# Substitutions in an antibody Fv against a helix-turn-helix protein

The target was a helix-turn-helix domain-containing protein from Bacillales.

Target sequence: MVLGEQIKKHRKLLNMTQEDLCQKLKSTRHTVSKSQKNMIEPDISTLLKLSDIFGISLNELITGEKEFINNSKEMNV

Starting Fv, with heavy chain (HC) and light chain (LC) each numbered sequentially: VH: QVQLVQSGAEVKKPGASVKVSCKAFGYTFTSHAIHWVRQAPGQGLEWVGWINLDTGITKYAQKFQGRVTMTRDTSISTAYMELSRLRSDDTAVYYCARVDVGDDLPSLAVWGQGTMVTVSS VL: DIQMTQSPSSVSASVGDRVTIACRASQDISNRLNWYQQRPGKAPQLLIYAADSLESGVPSRFSGSGSGTDFTLTINSLQPEDFATYYCQQLGPTGSTFGGGTKLEIK

Predicted structure:
Amino acid sequence: MVLGEQIKKHRKLLNMTQEDLCQKLKSTRHTVSKSQKNMIEPDISTLLKLSDIFGISLNELITGEKEFINNSKEMNV
Amino acid sequence: QVQLVQSGAEVKKPGASVKVSCKAFGYTFTSHAIHWVRQAPGQGLEWVGWINLDTGITKYAQKFQGRVTMTRDTSISTAYMELSRLRSDDTAVYYCARVDVGDDLPSLAVWGQGTMVTVSS
Amino acid sequence: DIQMTQSPSSVSASVGDRVTIACRASQDISNRLNWYQQRPGKAPQLLIYAADSLESGVPSRFSGSGSGTDFTLTINSLQPEDFATYYCQQLGPTGSTFGGGTKLEIK
Repeated sequence: MVLGEQIKKHRKLLNMTQEDLCQKLKSTRHTVSKSQKNMIEPDISTLLKLSDIFGISLNELITGEKEFINNSKEMNV
Repeated sequence: QVQLVQSGAEVKKPGASVKVSCKAFGYTFTSHAIHWVRQAPGQGLEWVGWINLDTGITKYAQKFQGRVTMTRDTSISTAYMELSRLRSDDTAVYYCARVDVGDDLPSLAVWGQGTMVTVSS
Repeated sequence: DIQMTQSPSSVSASVGDRVTIACRASQDISNRLNWYQQRPGKAPQLLIYAADSLESGVPSRFSGSGSGTDFTLTINSLQPEDFATYYCQQLGPTGSTFGGGTKLEIK
């Protein structure tokens, strides 16, 4: 399950400790640690918060795959 | 093995802009954030800001808000810092540094060699 | 912003001496404090992270202590290569601040 790695990766990319993430989520460090290890699954409310905190889509958070971007629009700009 | 290599020294006039590059070697470029830190001659270290190299999200020190832009090109593993409307007190060595999160606490373990930017009329 | 105050601003010492450098944060930063060494003409190098954790390859004569607002870097039995400037840094999710530095000079 990629979700745990994604949580850990994006937390670190924001210079956040597990405690920092706990405070933003109103969760325990134990719960954050277990989620990063794929030992528990966050509920939908928590996944939405994580997506918002990290600035990535739910799809990227869950799958680790970046969303498709319309390359022709990028090239036209 | 892990290394950050910065662009060469720059001499600029007041009012101009400068863009400093920082190329990463020996690791997955988007797996770590980059911080920018400057040091005026004979002075201490001053944090400029950081960039999330995966998403492009940035955070700047308040002092530089509105004058600094941090970007990256993931295809060549290179981060950039651009400082506009240069003043003589922007004369400094500019460092890039990779953040490592050891024991869940962030630190700047790998530094570039620094880029001297001199602003003089 | 969190202000970081280092003291002393400079210290003169001999090889073999024990030196202590202090760093104070303007608010509680827990153990989110790093120490760096900077030799003249070189980039800074990480010595201590998380207040008291020694970075890989750093000699054991360096140690850090403290939590909250008051932190200390100690160098036991100074060596010639230790004459440099030392900086503390707080690094958190909202940004970072460095102390003003402590220049350690040979007596």

All structures and outcomes came from comparing computed predictions, and none was measured.

## Design 1: HC S31→E and HC W50→Y

The variant with HC S31→E and HC W50→Y was predicted to bind more weakly than the starting Fv, which stayed as the current lead. One substitution added a negative charge to CDR-H1, and the other replaced an indole in CDR-H2 with a smaller phenol. Neither Fv could be placed reliably on the target, so the decline could not be traced to a contact or to either substitution alone.

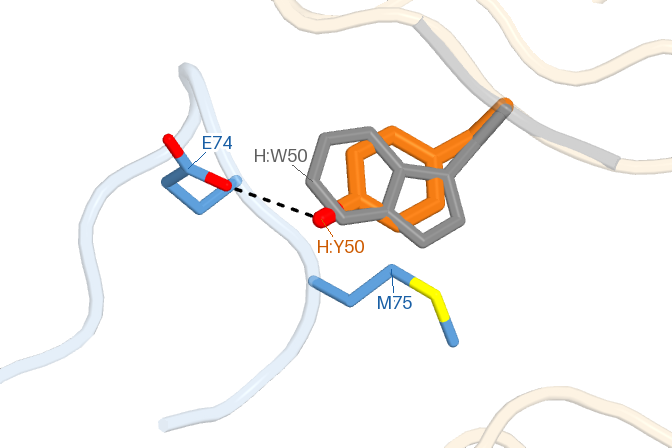
HC W50→Y near target E74 and M75, with the old binder overlaid on the new pose, the old side chain in gray, the new one in orange and target residues in blue. The close-ups each come from a single predicted structure, whose polar contacts are dashed; a bond that most other predictions lack is treated as absent in the text.

## Design 2: HC T55→V

With HC T55→V included, the binder was expected to underperform the current lead. Valine kept the branched shape of this CDR-H2 threonine but exchanged its hydroxyl for a methyl group. The polar group may have been useful, although the binding geometry was too uncertain in both models to tell. Threonine was retained.

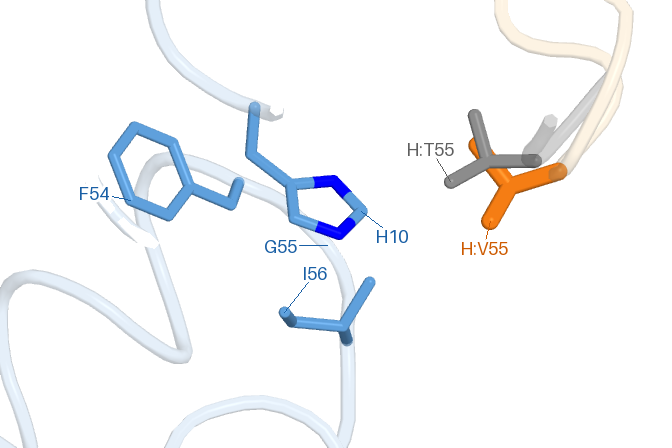
HC T55→V, shown with target H10, F54, G55 and I56.

## Design 3: HC H35→S

HC H35→S was annotated from the prediction as probably a worse binder than the current lead. Serine is much shorter than histidine and cannot offer a hydrogen bond at the same reach from this CDR-H1 position. Without a dependable pose before or after, no lost partner could be identified. Histidine stayed.

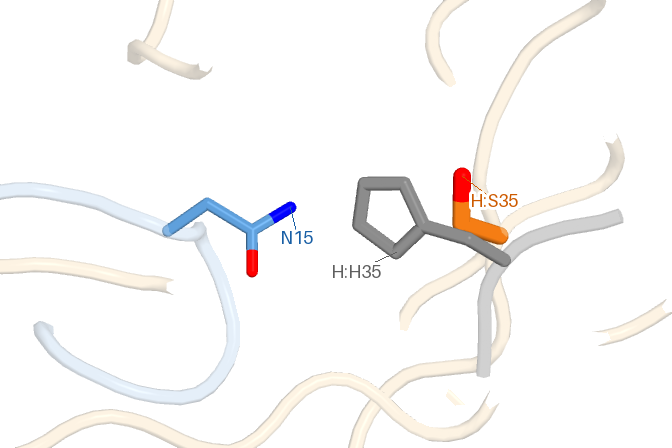
HC H35→S, shown with target N15.

## Design 4: HC V99→D

Given HC V99→D, modelled binding dropped below that of the current lead. A small hydrophobic side chain in CDR-H3 became a carboxylate, which is costly to shield from water without a polar partner. Both complexes were uncertain, so that explanation remained conjecture, and the substitution was discarded.

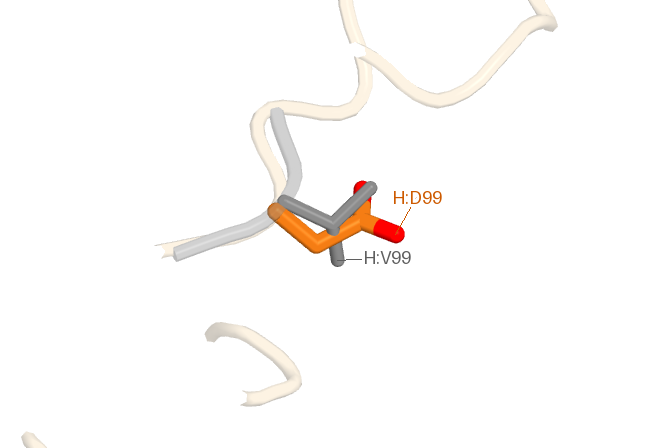
HC V99→D, with the old binder overlaid on the new pose and no target residue near enough to draw.

## Design 5: HC D54→N

The HC D54→N variant was predicted to lose affinity relative to the current lead. Asparagine preserved the size of this CDR-H2 aspartate while removing its charge. That suggested the charge was useful, though neither model settled on a trustworthy binding mode. Aspartate was kept.

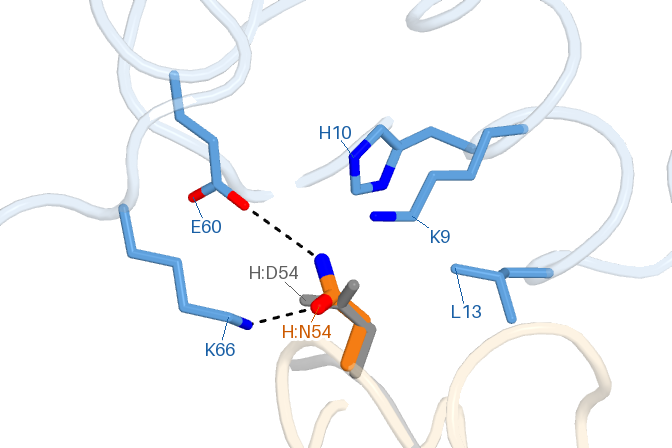
HC D54→N, shown with target K9, H10, L13, E60 and K66.

## Design 6: HC D54→Q

HC D54→Q: a worse predicted binder than the current lead. Glutamine put a neutral amide on a longer side chain, and the placement of the Fv again remained unresolved. Since both amides fared worse, the simplest inference was that HC position 54 preferred a negative charge. The starting Fv remained the current lead.

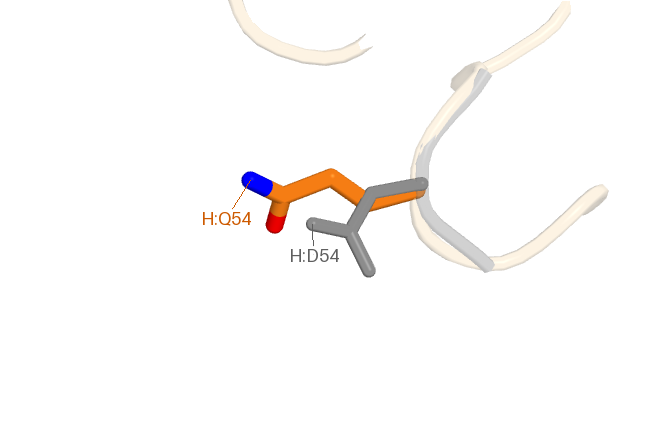
HC D54→Q, with the old binder overlaid on the new pose and no target residue within drawing range.

## Design 7: HC S31→D and HC L105→I

The variant with HC S31→D and HC L105→I was predicted to bind far more strongly than the current lead. The model now gave a well-defined complex. HC D31 in CDR-H1 formed a salt bridge with target K9, a helix residue, while HC I105 in CDR-H3 only grazed target T17.

The charge pair offered the more obvious explanation, but isoleucine branches closer to the backbone than leucine and could have altered the shape of CDR-H3. Design 1 had also put an acid at HC position 31 and fared worse, albeit with a longer side chain and a different companion substitution. Neither change could be credited alone, and both were carried forward in the new lead.

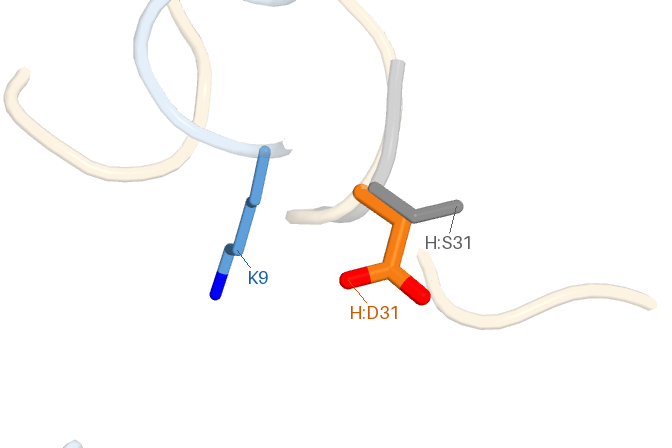
HC S31→D, shown with target K9.

## Design 8: HC T55→A and LC G92→S

With HC T55→A and LC G92→S included, the binder was expected to fall far short of the current lead. Beforehand, HC T55 had lightly contacted target H10, F54, G55 and I56, and LC G92 in CDR-L3 had brushed target N15. Afterwards, the Fv could no longer be positioned with confidence.

Such faint contacts did not explain so large a decline. Alanine removed the threonine hydroxyl, as valine had in design 2, and serine may have disfavored a backbone conformation open to glycine. Either could have disturbed a loop, and neither was kept.

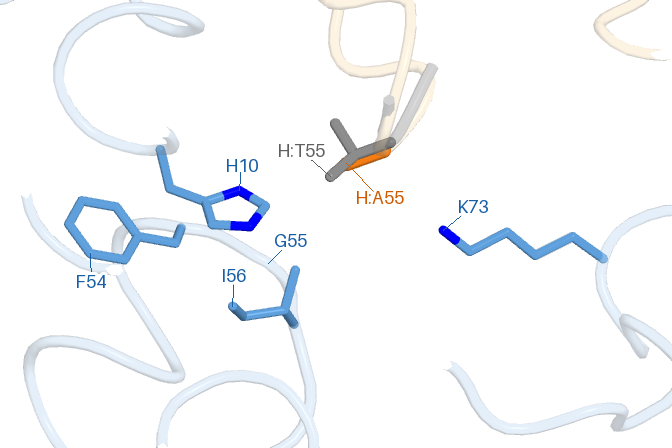
HC T55→A, shown with target H10, F54, G55, I56 and K73.

## Design 9: LC P93→H

The prediction marked LC P93→H as probably a better binder than the current lead. Proline at this CDR-L3 position had rested against target D20. Histidine instead hydrogen-bonded to the backbone of target L14 and lay against target M16, while its own backbone formed a hydrogen bond with that of target N15. HC I57 also gained contact with target L14.

Proline restricts the backbone and lacks an amide hydrogen, so replacing it plausibly let CDR-L3 fit the target loop around N15 and M16 more closely. This design became the current lead.

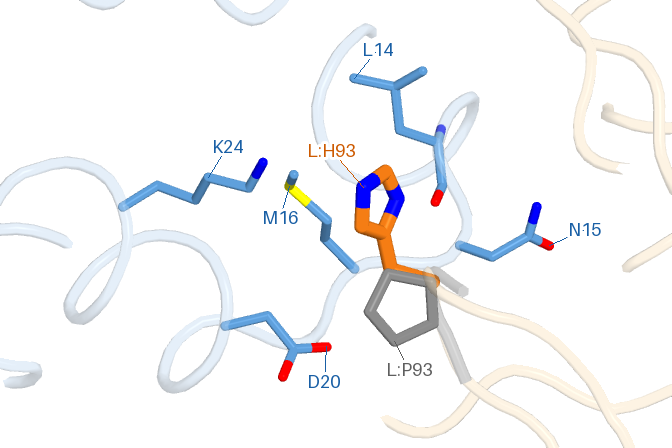
LC P93→H, shown with target L14, N15, M16, D20 and K24.

## Design 10: HC D104→H

Given HC D104→H, computed binding fell far below that of the current lead. The CDR-H3 aspartate had formed salt bridges with target R11 and R29, sat against target T17 and Q18, and hydrogen-bonded to the Q18 backbone. Histidine kept only a marginal contact with T17.

The effect reached the other chain: LC R32 lost its hydrogen bond to target T17, and LC H93 exchanged its backbone hydrogen bond with target N15 for simple packing. A bulkier, mostly neutral ring was presumably a poor replacement for a carboxylate paired with arginines. Aspartate was retained.

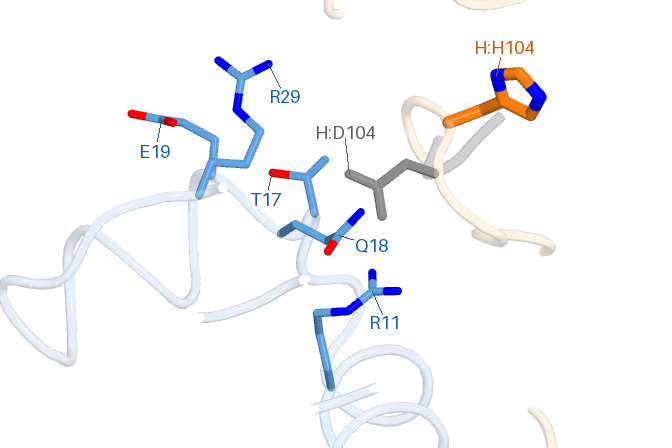
HC D104→H, shown with target R11, T17, Q18, E19 and R29.

## Design 11: HC V99→D

HC V99→D, now made in the current lead, was predicted to cause a large loss of affinity. Valine had made only glancing contact with target N15, yet with aspartate the complex no longer had a reliable geometry. The direct contact could not account for this. Together with design 4, the result suggested that valine supported CDR-H3 in a setting unsuited to a negative charge. Valine stayed.

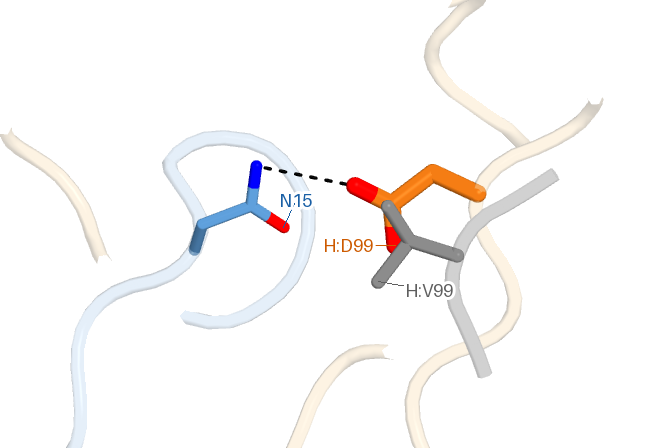
HC V99→D, shown with target N15.

## Design 12: HC V101→F

HC V101→F: a better predicted binder than the current lead. Valine at this CDR-H3 position had leaned on target K12. Phenylalanine kept that contact and extended across target N15 and M16.

An aromatic ring offers a broad surface to the hydrocarbon stem of lysine and to methionine. The added packing apparently outweighed the loss of the hydrogen bond between LC R32 and target T17. The substitution was carried forward in the new lead.

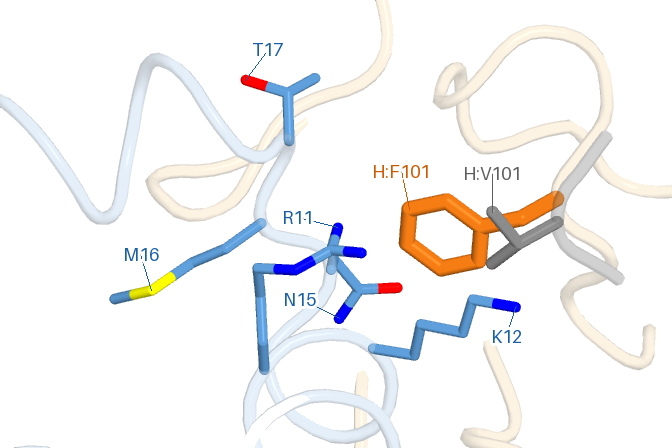
HC V101→F, shown with target R11, K12, N15, M16 and T17.

## Design 13: HC F101→Y

The HC F101→Y variant was predicted to bind on par with the current lead. Tyrosine still lay against target K12 and added hydrogen bonds to the backbone of target K12 and M16, but it gave up the packing with N15 and M16. Polar contacts seemed to compensate for nonpolar ones, suggesting that either aromatic ring suited the site. Phenylalanine remained in the current lead.

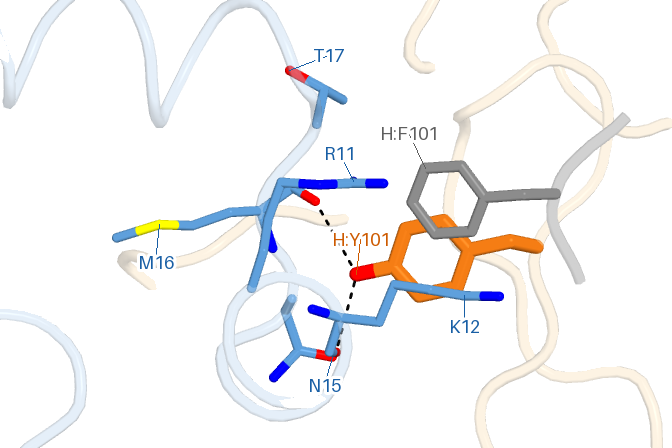
HC F101→Y, shown with target R11, K12, N15, M16 and T17.

## Design 14: LC H93→M

With LC H93→M included, the binder was expected to track the current lead closely. Methionine lost the hydrogen bonds to the backbone of target L14 and N15, kept contact with target M16, and reached target D20 and K24.

Elsewhere, HC D54 gained a backbone hydrogen bond to target K66, LC R32 recovered its bond to target T17, and LC L91 settled against target N15. The salt bridge from HC D31 to target K9 disappeared. These exchanges appeared to cancel. Histidine and methionine both contacted M16 and lacked the rigidity of proline, which may have mattered more than any particular hydrogen bond. Histidine was kept.

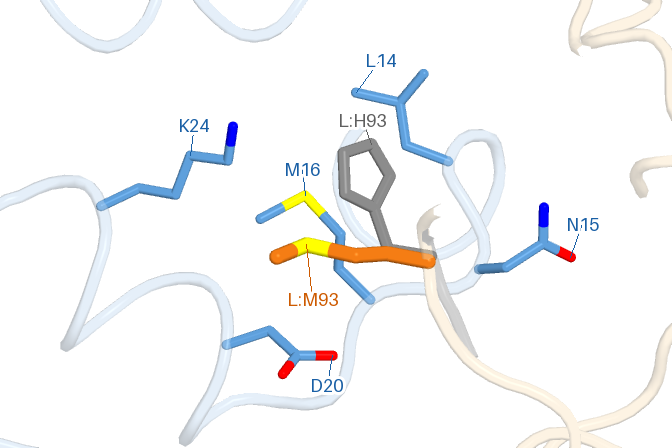
LC H93→M, shown with target L14, N15, M16, D20 and K24.

## Design 15: HC A33→M and HC H35→Q

HC A33→M with HC H35→Q was annotated from the prediction as probably a worse binder than the current lead. In CDR-H1, alanine had just reached target L13 and N15, whereas methionine made fuller contact with L13, L14 and N15. Glutamine, however, lost the hydrogen bond that HC H35 had made to target N15, and HC W50 lost its packing against the same residue.

New contacts did not make up the difference: HC N52 bonded to the backbone of target L13, HC D54 made a backbone hydrogen bond to target K66, and HC P106 met target N15. A need for histidine would also fit design 3, but crowding by methionine could not be excluded. Neither substitution was kept.

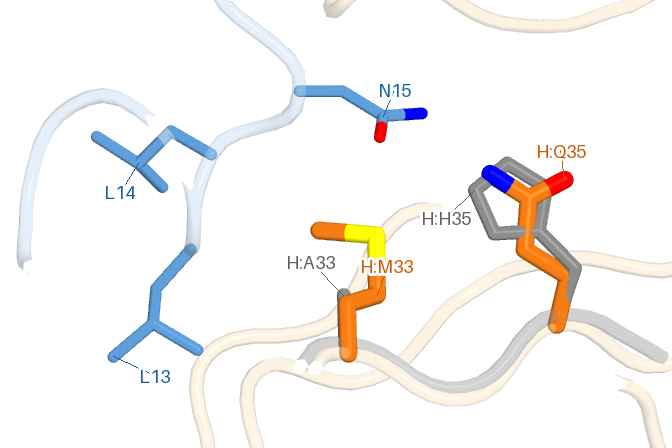
HC A33→M and HC H35→Q, shown with target L13, L14 and N15.

## Design 16: HC T30→Y and HC N52→P

Given HC T30→Y and HC N52→P, modelled binding dropped far below that of the current lead. Threonine in CDR-H1 had skimmed target K9 and L13, while tyrosine lay against target K66. Proline in CDR-H2 preserved the contact that asparagine had made with target L13. HC D54 gained packing with target K9 and H10 and a backbone hydrogen bond to K66, but LC H93 lost its backbone bond with target N15.

The contacts did not explain the size of the decline, since design 14 had tolerated losing that bond. Proline may have strained CDR-H2, or tyrosine may have shifted the fit. Both were discarded.

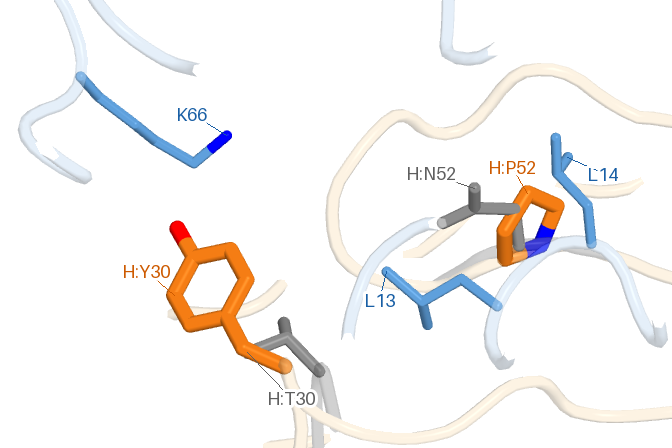
HC T30→Y and HC N52→P, shown with target L13, L14 and K66.

## Final lead and target preferences

Design 12 ranked highest, carrying HC S31→D, HC V101→F, HC L105→I and LC P93→H. It had a confidently modelled interface and was predicted to bind far better than the starting Fv.

Final sequence: VH: QVQLVQSGAEVKKPGASVKVSCKAFGYTFTDHAIHWVRQAPGQGLEWVGWINLDTGITKYAQKFQGRVTMTRDTSISTAYMELSRLRSDDTAVYYCARVDFGDDIPSLAVWGQGTMVTVSS VL: DIQMTQSPSSVSASVGDRVTIACRASQDISNRLNWYQQRPGKAPQLLIYAADSLESGVPSRFSGSGSGTDFTLTINSLQPEDFATYYCQQLGHTGSTFGGGTKLEIK

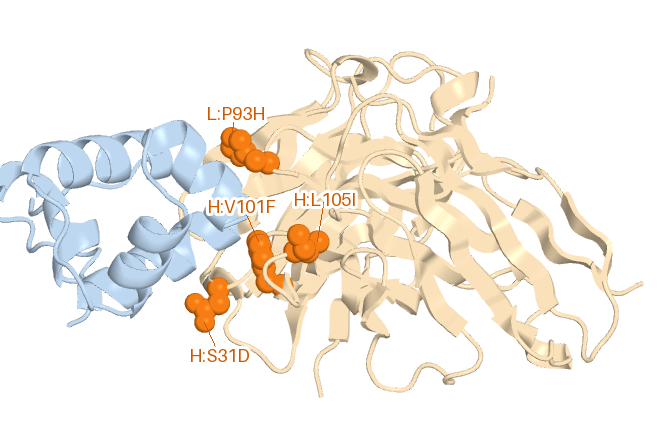
The whole final complex, with the target in pale blue, the binder in pale orange and side chains that differ from the start as orange spheres.

The predictions favored short acidic side chains facing the target's basic residues. HC D104, paired with target R11 and R29, had the clearest support. HC D54 bridged target K9 and K66 despite the nearby negative charge of target E60, and it outranked both neutral amides in the starting Fv. HC D31 also paired with target K9, though its benefit was never separated from that of HC I105. LC R32 supplied the reverse pairing with target D20.

Along target K12 to M16, the models favored broad packing surfaces with well-placed hydrogen bonds. HC position 101 suited phenylalanine or tyrosine, and LC position 93 suited histidine or methionine over proline. HC H35 hydrogen-bonded to target N15, HC W50 covered target L14 and N15, and HC N52 and HC I57 contacted target L13 and L14, respectively.

The predictions disfavored removing the charge at HC D54 or HC D104, putting an acid at HC V99, and the tested replacements of HC H35 and HC T55. The pairs HC T55→A with LC G92→S and HC T30→Y with HC N52→P were especially costly. Light contact with the target did not make a residue safe to change, and extra contacts did not always improve predicted binding.